Scientist: The target is a DUF2087 domain-containing protein from Streptomyces, possibly just one domain of it: MLWRFSEGEGEMTEKPLTHKQALAAVIQALGGTWDTERAVLALRVAGYRPADDEAAGKEARRNLRELAQDGVIVRPDPDQAVYRPA

The starting binder is a nanobody, numbered sequentially along its chain: QVQLQESGGGLVQPGGSLRLSCIASGRGFSRYSVGWFRQVPGKERTFVSGIPASDDSAYYVNSVKGRFTISRDRAKNTVYLQMNSLKPEDTAVYYCAAFRIQLGQVYWGQGTQVTVSS

Predicted complex (target, then binder):
């Protein structure tokens, strides 16, 4: 028996997450306290490979900052770049 | 759904070695990234080492680089953590986790105690 998605053929494949979306998902899934090192490592283990180590850190810092601005995570101490789920 | 079981923990002297195993049962384990985490009482679980689903690239927190080695045997649905040059600060309960973040799925093992003491 053949079946199809009613809303389009592309619904059978999952759209890849952006690095920012993937970071949000891993923070939600694992919880706890997050810094740049943890974010870089978690994304790498999840299969999100950056161009190089320096770029990985810069990208992770930017994404953490943006997720905090979006209200997805919080930065409890403004003097430390450490975050946790909202 | 994946079920995980850790083994290989124990009491060891500083400088000693242990090999942890994370054996998986259930469908689709090859599609999961696997990580080792550790937890000291009263603290959060922290990342130790991980290996992505897509290949056997190994990642480590700086404090264990050069001492710990993660590897995967896909035929046995097993991930290993070889721990050499163990230090008292490595004392913790070690957990393996299998995860696919695109699906929001995380499965944890029960943990195995590693104690490094004279």
């Amino acid at each position: 028996m053949l079946w199809r998605f009613s809303e389009g053929e592309g619904e059978m494949t999952e759209k890849p997450l952006t690095h920012k979306q993937a970071l949000a998902a891993v923070i939600q899934a694992l919880g706890g306290t997050w810094d740049t090192e943890r974010a870089v490592l978690a994304l790498r283990v999840a299969g999100y490979r950056p161009a190089d180590d320096e770029a990985a850190g810069k990208e992770a810092r930017r994404n953490l900052r943006e997720l905090a601005q979006d209200g997805v995570i919080v930065r409890p101490d403004p003097d430390q770049a450490v975050y946790r789920p909202a | 759904q994946v079920q995980l079981q850790e083994s290989g923990g124990g009491l060891v002297q500083p400088g000693g070695s242990l090999r942890l195993s994370c054996i998986a049962s259930g469908r689709g384990f090859s599609r999961y990234s696997v990580g080792w985490f550790r937890q000291v009482p009263g603290k959060e679980r922290t990342f130790v080492s991980g290996i992505p689903a897509s290949d056997d690239s190994a990642y480590y927190v700086n404090s264990v680089k050069g001492r710990f080695t993660i590897s995967r045997d896909r035929a046995k649905n097993t991930v290993y953590l070889q721990m050499n040059s163990l230090k008292p600060e490595d004392t913790a309960v070690y957990y393996c986790a299998a995860f696919r973040i695109q699906l929001g799925q995380v499965y944890w093992g029960q943990g195995t105690q590693v104690t490094v003491s004279s």

Where do they meet?

Colleague: Mainly along two helical stretches of the target, one bearing Ala22, Val26, Ala29 and Leu30, the other Leu41, Arg44, Val45 and Ala46. The nanobody covers them with its CDR loops and framework. All structures and binding outcomes here are computed predictions, not experimental measurements. Each mutant is compared with the baseline, the best design up to that point.

Scientist: What does Ser33→Pro + Ile101→Val do to the nanobody?

Colleague: It is strongly disfavored by the calculation. Ser33 in CDR1 was hydrogen-bonded to the backbone of target Val45, while Ile101 in CDR3 lay against target Ala22, Val26 and Ala46. Proline cannot donate that bond, but the mutant has no reliable placement to inspect.

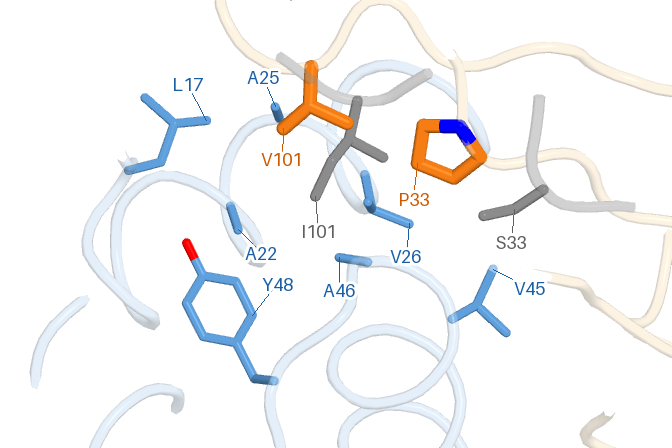
Ser33→Pro and Ile101→Val near target Ala22, Val26 and Val45, with old side chains gray, new ones orange and target residues blue. Each close-up shows one of several predicted models, with close polar atoms joined by dashes; only those that persist from model to model count as bonds in the text.

Scientist: And Ser33→Gly + Ile51→Leu?

Colleague: The modelled interaction gets much weaker, with no dependable pose. Glycine removes the side chain that met target Val45 and may loosen CDR1. Ile51 in CDR2 only grazed that valine, though its share of the loss is unknown.

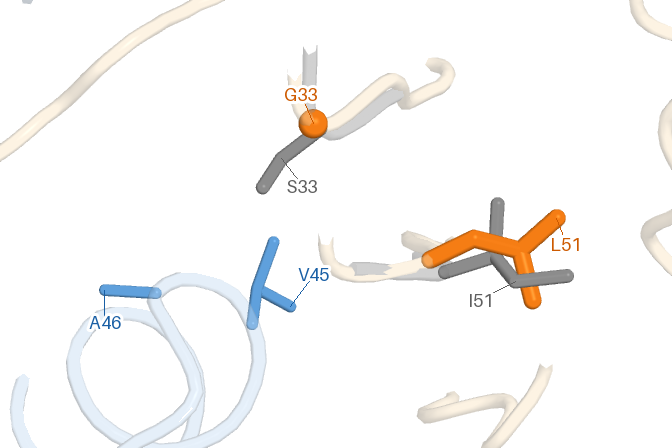
Ser33→Gly and Ile51→Leu, with target Val45 and Ala46.

Scientist: What about Ser33→Lys + Tyr59→Leu?

Colleague: That is predicted to destabilize the complex severely, leaving the arrangement uncertain. Lysine brings a long, charged chain to the nonpolar target Val45, and leucine removes the CDR2 ring that rested on target Arg44 and Val45. Either could be costly.

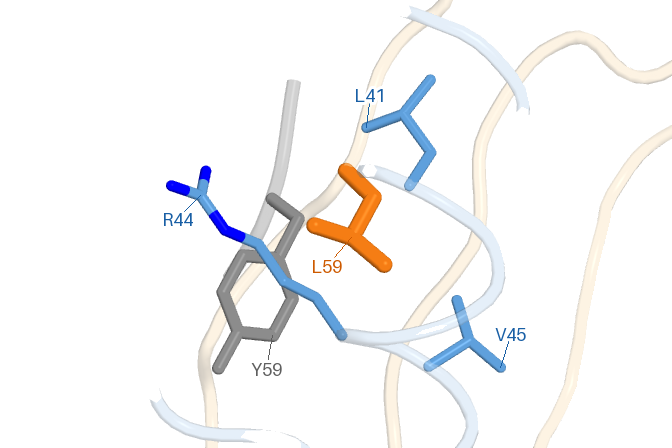
Tyr59→Leu beside target Leu41, Arg44 and Val45.

Scientist: How does Ile101→Leu + Gln102→Ala fare?

Colleague: The calculation heavily disfavors it and cannot place it with confidence. Leucine branches farther from the backbone than isoleucine, which may fit poorly among target Ala22, Val26 and Ala46. Alanine also removes most of the CDR3 side chain that reached target Leu17.

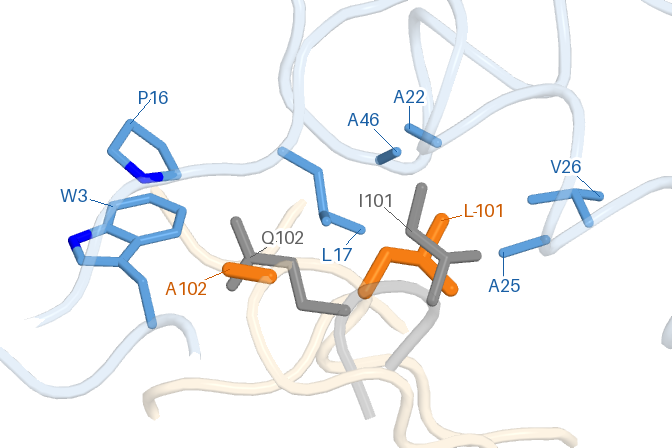
Ile101→Leu and Gln102→Ala near target Leu17, Ala22, Val26 and Ala46.

Scientist: And Ile101→Leu + Val106→Leu?

Colleague: Again the modelled interaction is far weaker, and no trustworthy pose emerges. Val106 in CDR3 sat against target Ala29 and Leu30, where extra length might crowd the helix. Leu101 is common to this mutant and the previous one, which makes it a suspect without isolating it.

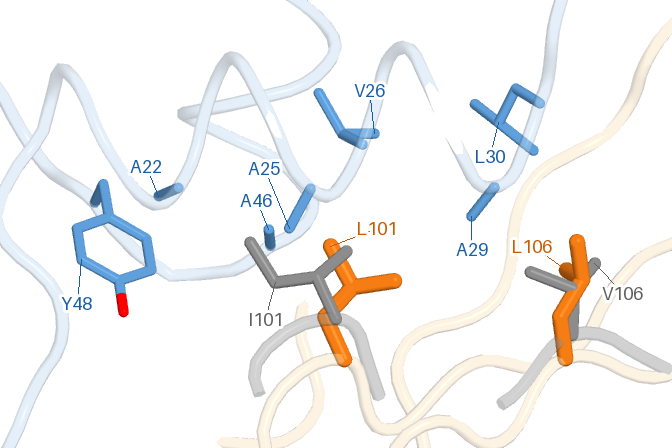
Ile101→Leu and Val106→Leu laid onto the earlier design's pose, near target Val26, Ala29 and Leu30.

Scientist: What happens with Pro52→Gly + Phe99→Ile?

Colleague: A large destabilization is predicted, with the binding geometry unresolved. Pro52 in CDR2 and Phe99 in CDR3 both touched target Val45. Glycine may make CDR2 too flexible, and isoleucine's early branch may be awkward at 99.

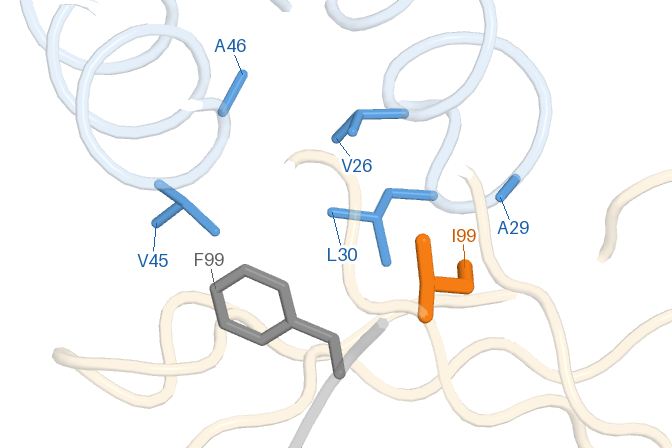
Phe99→Ile among target Val26, Ala29, Leu30 and Val45.

Scientist: What about Ile101→Val + Gly104→Ala?

Colleague: The modelled interaction gets much stronger, and this becomes the baseline. Val101 keeps target Ala22 and Val26, trading Ala46 for Leu2 and Leu17. In CDR3, Gly104 had no consistent contact, whereas alanine's methyl meets target Ala25. Small nonpolar groups plausibly let the loop lie close to this alanine-rich helix. Val101 was also in the first mutant, so its company evidently matters.

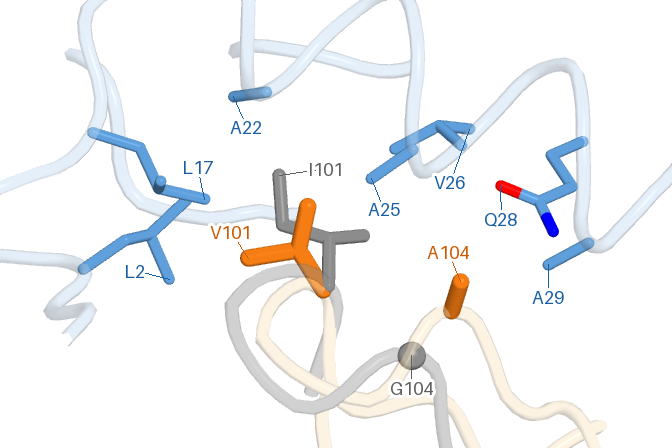
Ile101→Val and Gly104→Ala beside target Leu17, Ala22, Ala25 and Val26.

Scientist: From there, Ile51→Ser + Phe99→Leu?

Colleague: The calculation favors it, and both mutations join the baseline. Phe99 had come to lie against target Val26 and Ala29; leucine keeps Val26. Position 51 still only brushes target Val45. Binder Val101 regains target Ala46 and gives up Leu17, while binder Pro52 eases off target Val45. Perhaps a smaller residue at 99 lets CDR3 settle, but the contacts offer no clear explanation.

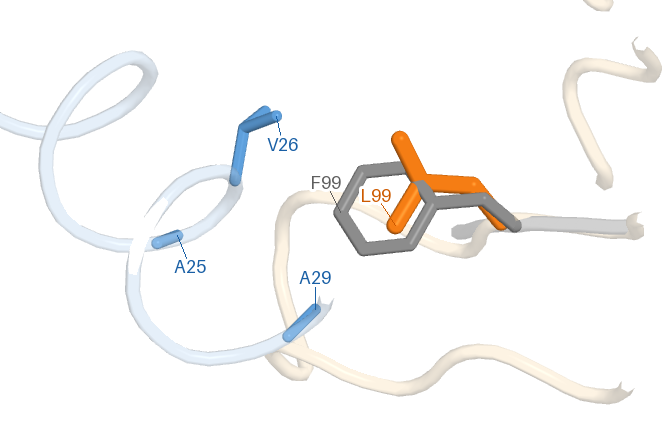
Phe99→Leu next to target Ala25, Val26 and Ala29.

Scientist: And Gly50→Leu + Val101→Gly?

Colleague: This is predicted to destabilize the complex greatly, and its pose is unreliable. Glycine strips away the side chain filling the space between target Ala22, Val26 and Ala46. Leucine meanwhile adds considerable bulk in CDR2, where Gly50 just skimmed target Val45.

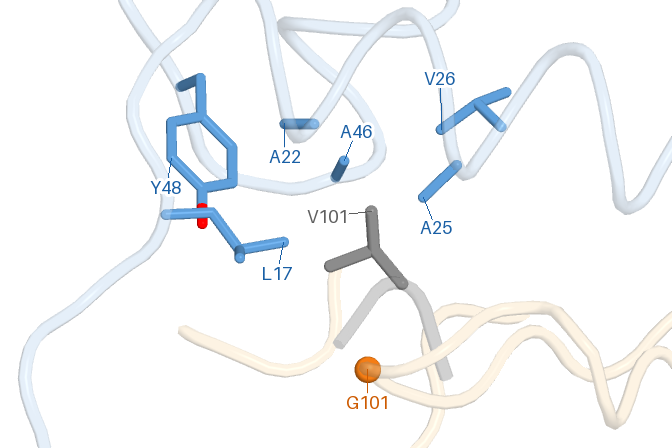
Val101→Gly laid onto the earlier design's pose, near target Ala22, Val26 and Ala46.

Scientist: How about Pro52→Glu + Val106→Phe?

Colleague: It is sharply disfavored, with no convincing model of the complex. Pro52 lay lightly against target Arg44, Val45 and Gly47, and a carboxylate there may be hard to keep hydrated. Phenylalanine may also be too large for the spot Val106 occupies beside target Ala29 and Leu30.

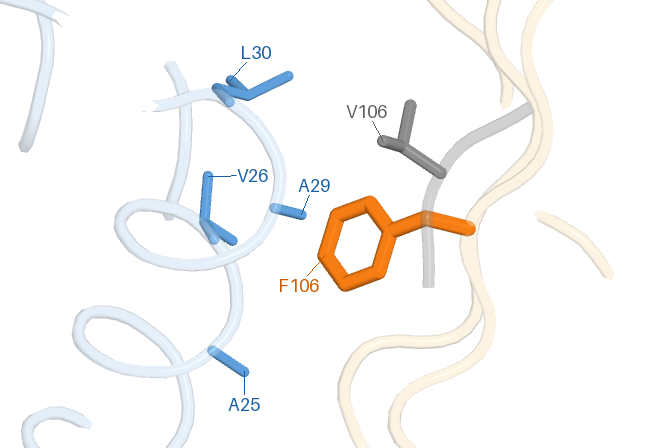
Val106→Phe facing target Val26, Ala29 and Leu30.

Scientist: What does Ala58→Thr + Gln102→Pro do?

Colleague: The modelled interaction hardly changes, so the baseline stands. Neither residue at CDR2 position 58 holds a lasting contact. Proline at 102 only brushes target Met12 and Leu17, where glutamine leaned on Leu17, and binder Pro52 returns to target Val45. The glutamine contact looks dispensable here.

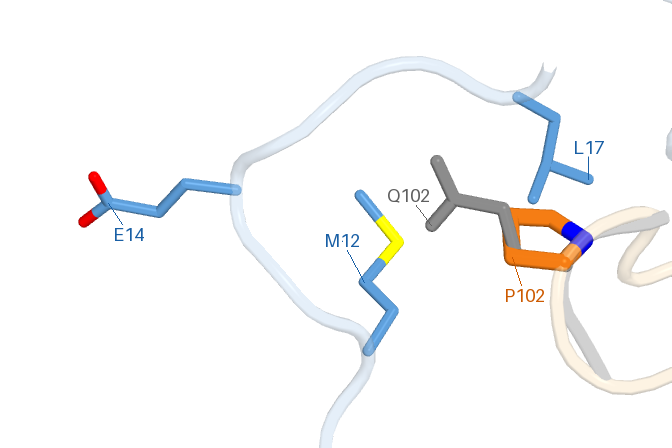
Gln102→Pro near target Met12, Glu14 and Leu17.

Scientist: And Ser51→Leu + Ser57→Ala?

Colleague: The calculation has no real preference, and neither is kept. Position 51 stays marginal to target Val45. Alanine at 57 in CDR2 loses serine's hydrogen bond to target Arg49, apparently at little cost. Since Leu51 is tolerated here, Gly33 looks the likelier problem in their earlier pairing, although the baseline differs.

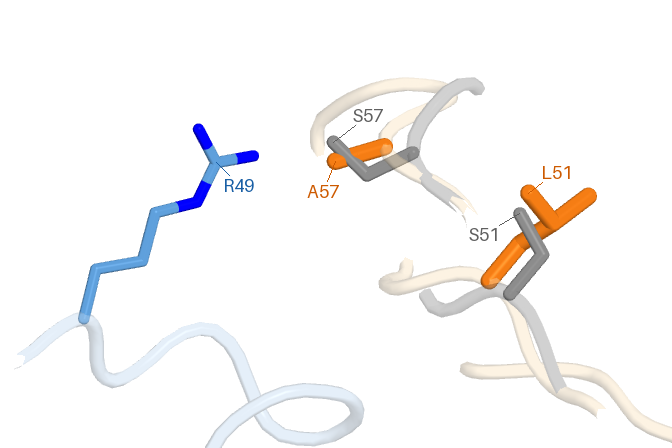
Ser51→Leu and Ser57→Ala, with target Arg49.

Scientist: What about Asp55→Leu + Tyr59→Phe?

Colleague: The modelled interaction gets weaker. In CDR2, Asp55 formed a salt bridge with target Arg49, and the Tyr59 side chain also hydrogen-bonded to it. Leucine merely rests against that arginine, while phenylalanine keeps target Arg44 and Val45 but lacks the hydroxyl. Losing Arg49's polar partners may explain the drop, though binder Glu44 also loses a salt bridge to target Arg84.

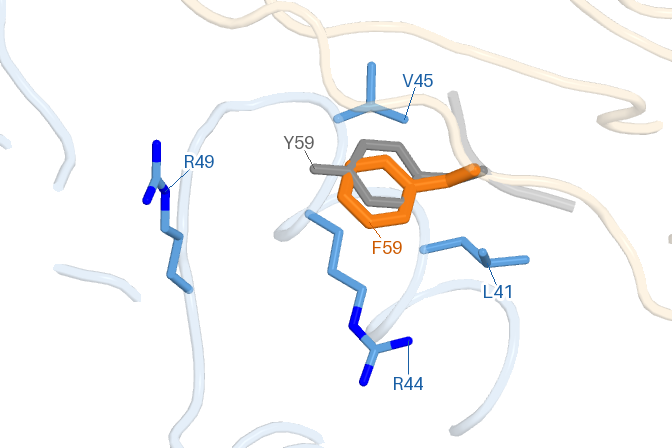
Tyr59→Phe beside target Arg44, Val45 and Arg49.

Scientist: And Ser33→Leu + Val106→Ala?

Colleague: Predicted stability is about the same, so the baseline is unchanged. Leucine gives up the hydrogen bond to target Val45 but covers both Val45 and Ala46. Ala106 retains target Ala29 without reaching Leu30, and binder Val101 slips off target Ala46. Gains may offset losses, but the serine's bond is evidently not essential.

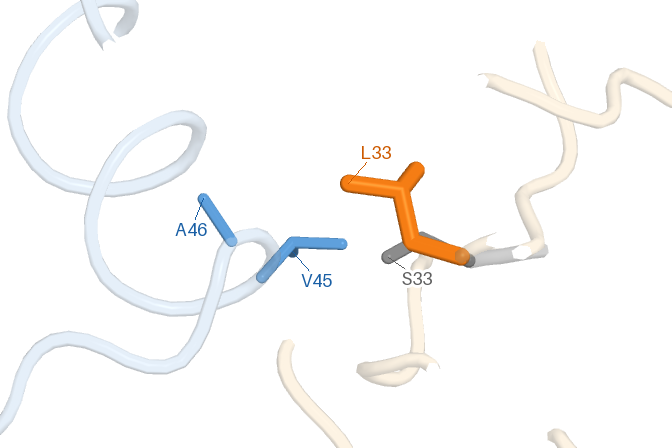
Ser33→Leu against target Val45 and Ala46.

Scientist: How does Tyr59→Trp + Val106→Thr come out?

Colleague: It is disfavored by the calculation. Tryptophan still lies along target Arg44 and Val45, but the hydrogen bond to Arg49 disappears. Threonine loses target Leu30 and only grazes Ala29. It is nearly valine's size, so its hydroxyl may be what suits that nonpolar patch poorly.

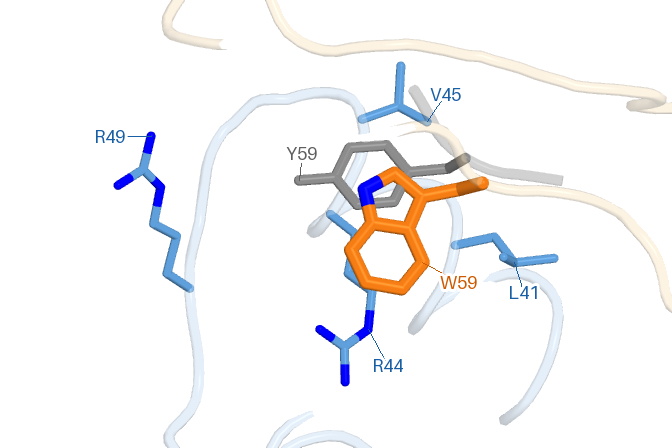
Tyr59→Trp near target Arg44, Val45 and Arg49.

Scientist: What about Pro52→Glu + Gln105→Phe?

Colleague: The modelled interaction weakens drastically, and the pose cannot be trusted. Gln105 in CDR3 had only a glancing contact with target Ala29. Glu52 has now accompanied a large loss with different partners, suggesting that the nearby target Arg44 and Arg49 do not make an acid welcome there.

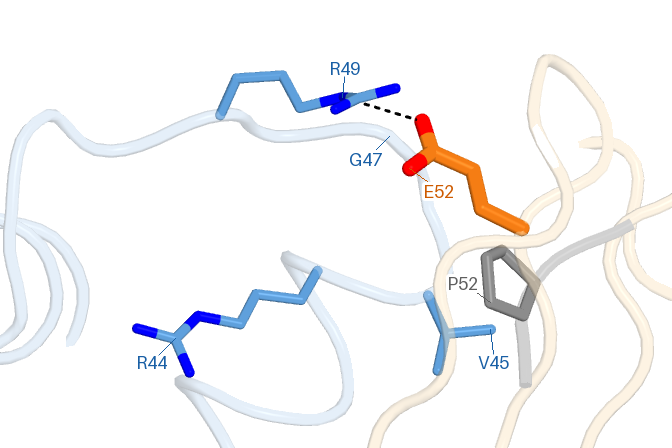
Pro52→Glu among target Arg44, Val45, Gly47 and Arg49.

Scientist: And Tyr59→Glu + Leu99→Ala?

Colleague: The pair is predicted to destabilize the complex. Glutamate stays against target Arg44 and Val45, but gains no salt bridge and loses tyrosine's bond to Arg49. Alanine at 99 no longer reaches target Val26, probably leaving a gap.

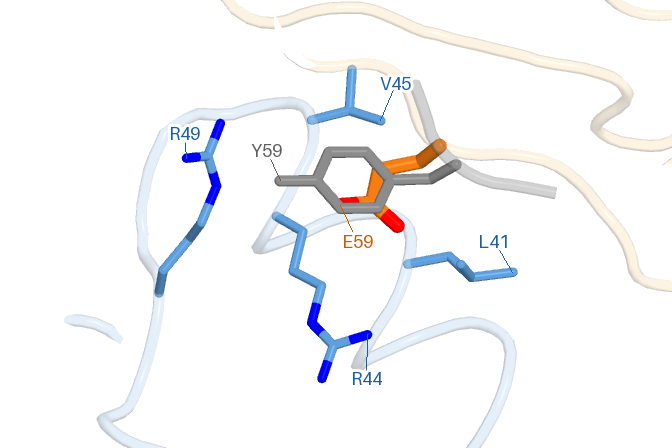
Tyr59→Glu beside target Arg44, Val45 and Arg49.

Scientist: What happens with Ser33→Ala + Pro52→Val?

Colleague: The calculation rates it level with the baseline, which stays. Alanine loses the hydrogen bond and most of the contact with target Val45, while Val52 sits more firmly on that residue than proline did. One may compensate for the other. Binder Glu44 again loses target Arg84, this time without an overall penalty.

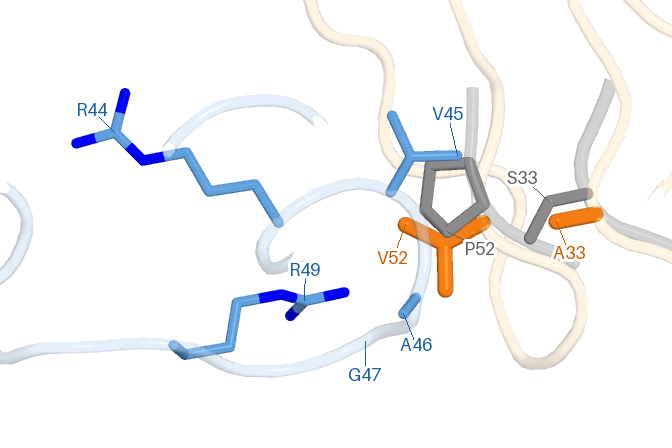
Ser33→Ala and Pro52→Val around target Arg44, Val45 and Ala46.

Scientist: And Gly50→Pro + Leu99→Met?

Colleague: This is predicted to stabilize the complex, and it becomes the baseline. Proline rests on target Leu41 and Val45, where glycine scarcely met Val45. Methionine keeps target Val26 and extends to Leu30. In the framework, binder Phe47 gains target Leu30 and Arg38, and Glu44 switches its salt bridge from target Arg84 to Arg38. Binder Tyr59 lets go of target Val45 and Arg49, so fuller nonpolar coverage may outweigh that loss. Neither mutation can take the credit alone.

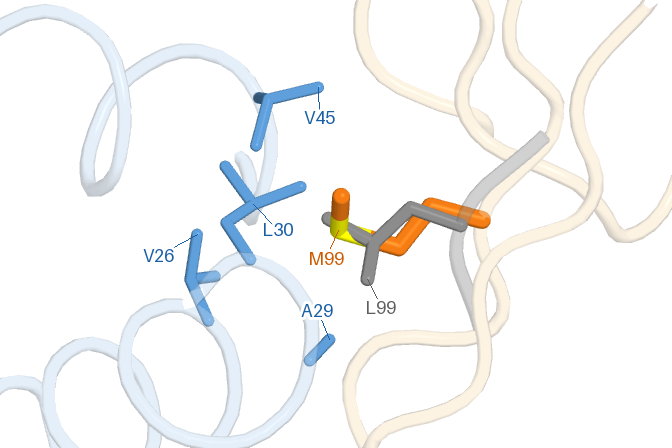
Leu99→Met among target Val26, Ala29, Leu30 and Val45.

Scientist: Which design is best overall?

Colleague: That one, carrying Gly50→Pro + Ile51→Ser + Phe99→Met + Ile101→Val + Gly104→Ala relative to the start. Its interface is modelled with confidence, and its predicted interaction is far stronger than the original's.

Its sequence is: QVQLQESGGGLVQPGGSLRLSCIASGRGFSRYSVGWFRQVPGKERTFVSPSPASDDSAYYVNSVKGRFTISRDRAKNTVYLQMNSLKPEDTAVYYCAAMRVQLAQVYWGQGTQVTVSS

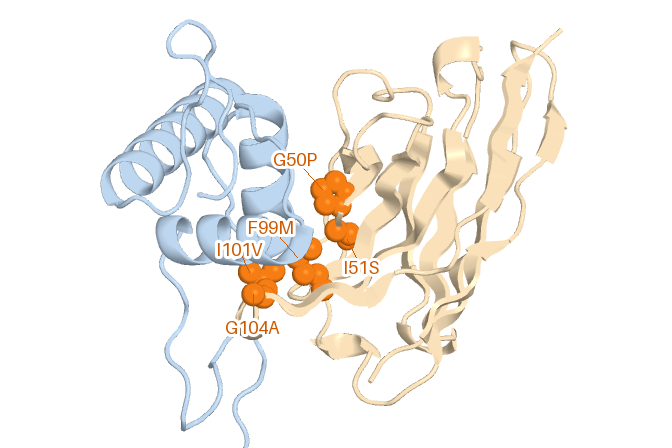
The whole final complex, with the target pale blue, the binder pale orange and side chains that differ from the start as orange spheres.

Scientist: So what does this target want from a binder?

Colleague: The predictions favor closely fitted nonpolar side chains over its helices. In CDR3, that means valine at 101 against target Ala22, Val26 and Ala46, alanine at 104 against Ala25, flexible methionine at 99 across Val26 and Leu30, and a small nonpolar residue at 106 by Ala29. Binder Pro50 covers target Leu41 and Val45, with framework Phe37, Phe47 and Trp108 gathered around Leu30.

Around that core, the favored design has binder Asp55 paired with target Arg49, Glu44 with Arg38, and Tyr59 along Arg44. Every mutant replacing that tyrosine is disfavored. Binder positions 51, 57, 58 and 102 look more forgiving, and 33 accepts serine, alanine or leucine in suitable company.

The predictions argue against proline, glycine or lysine at 33, leucine at 50, glycine or glutamate at 52, isoleucine or alanine at 99, leucine or glycine at 101, and bulky or polar residues at 106. Because the mutations come in pairs, these are cautions drawn from combinations, and the firmest are those that recur: Glu52, Leu101 and the loss of Tyr59.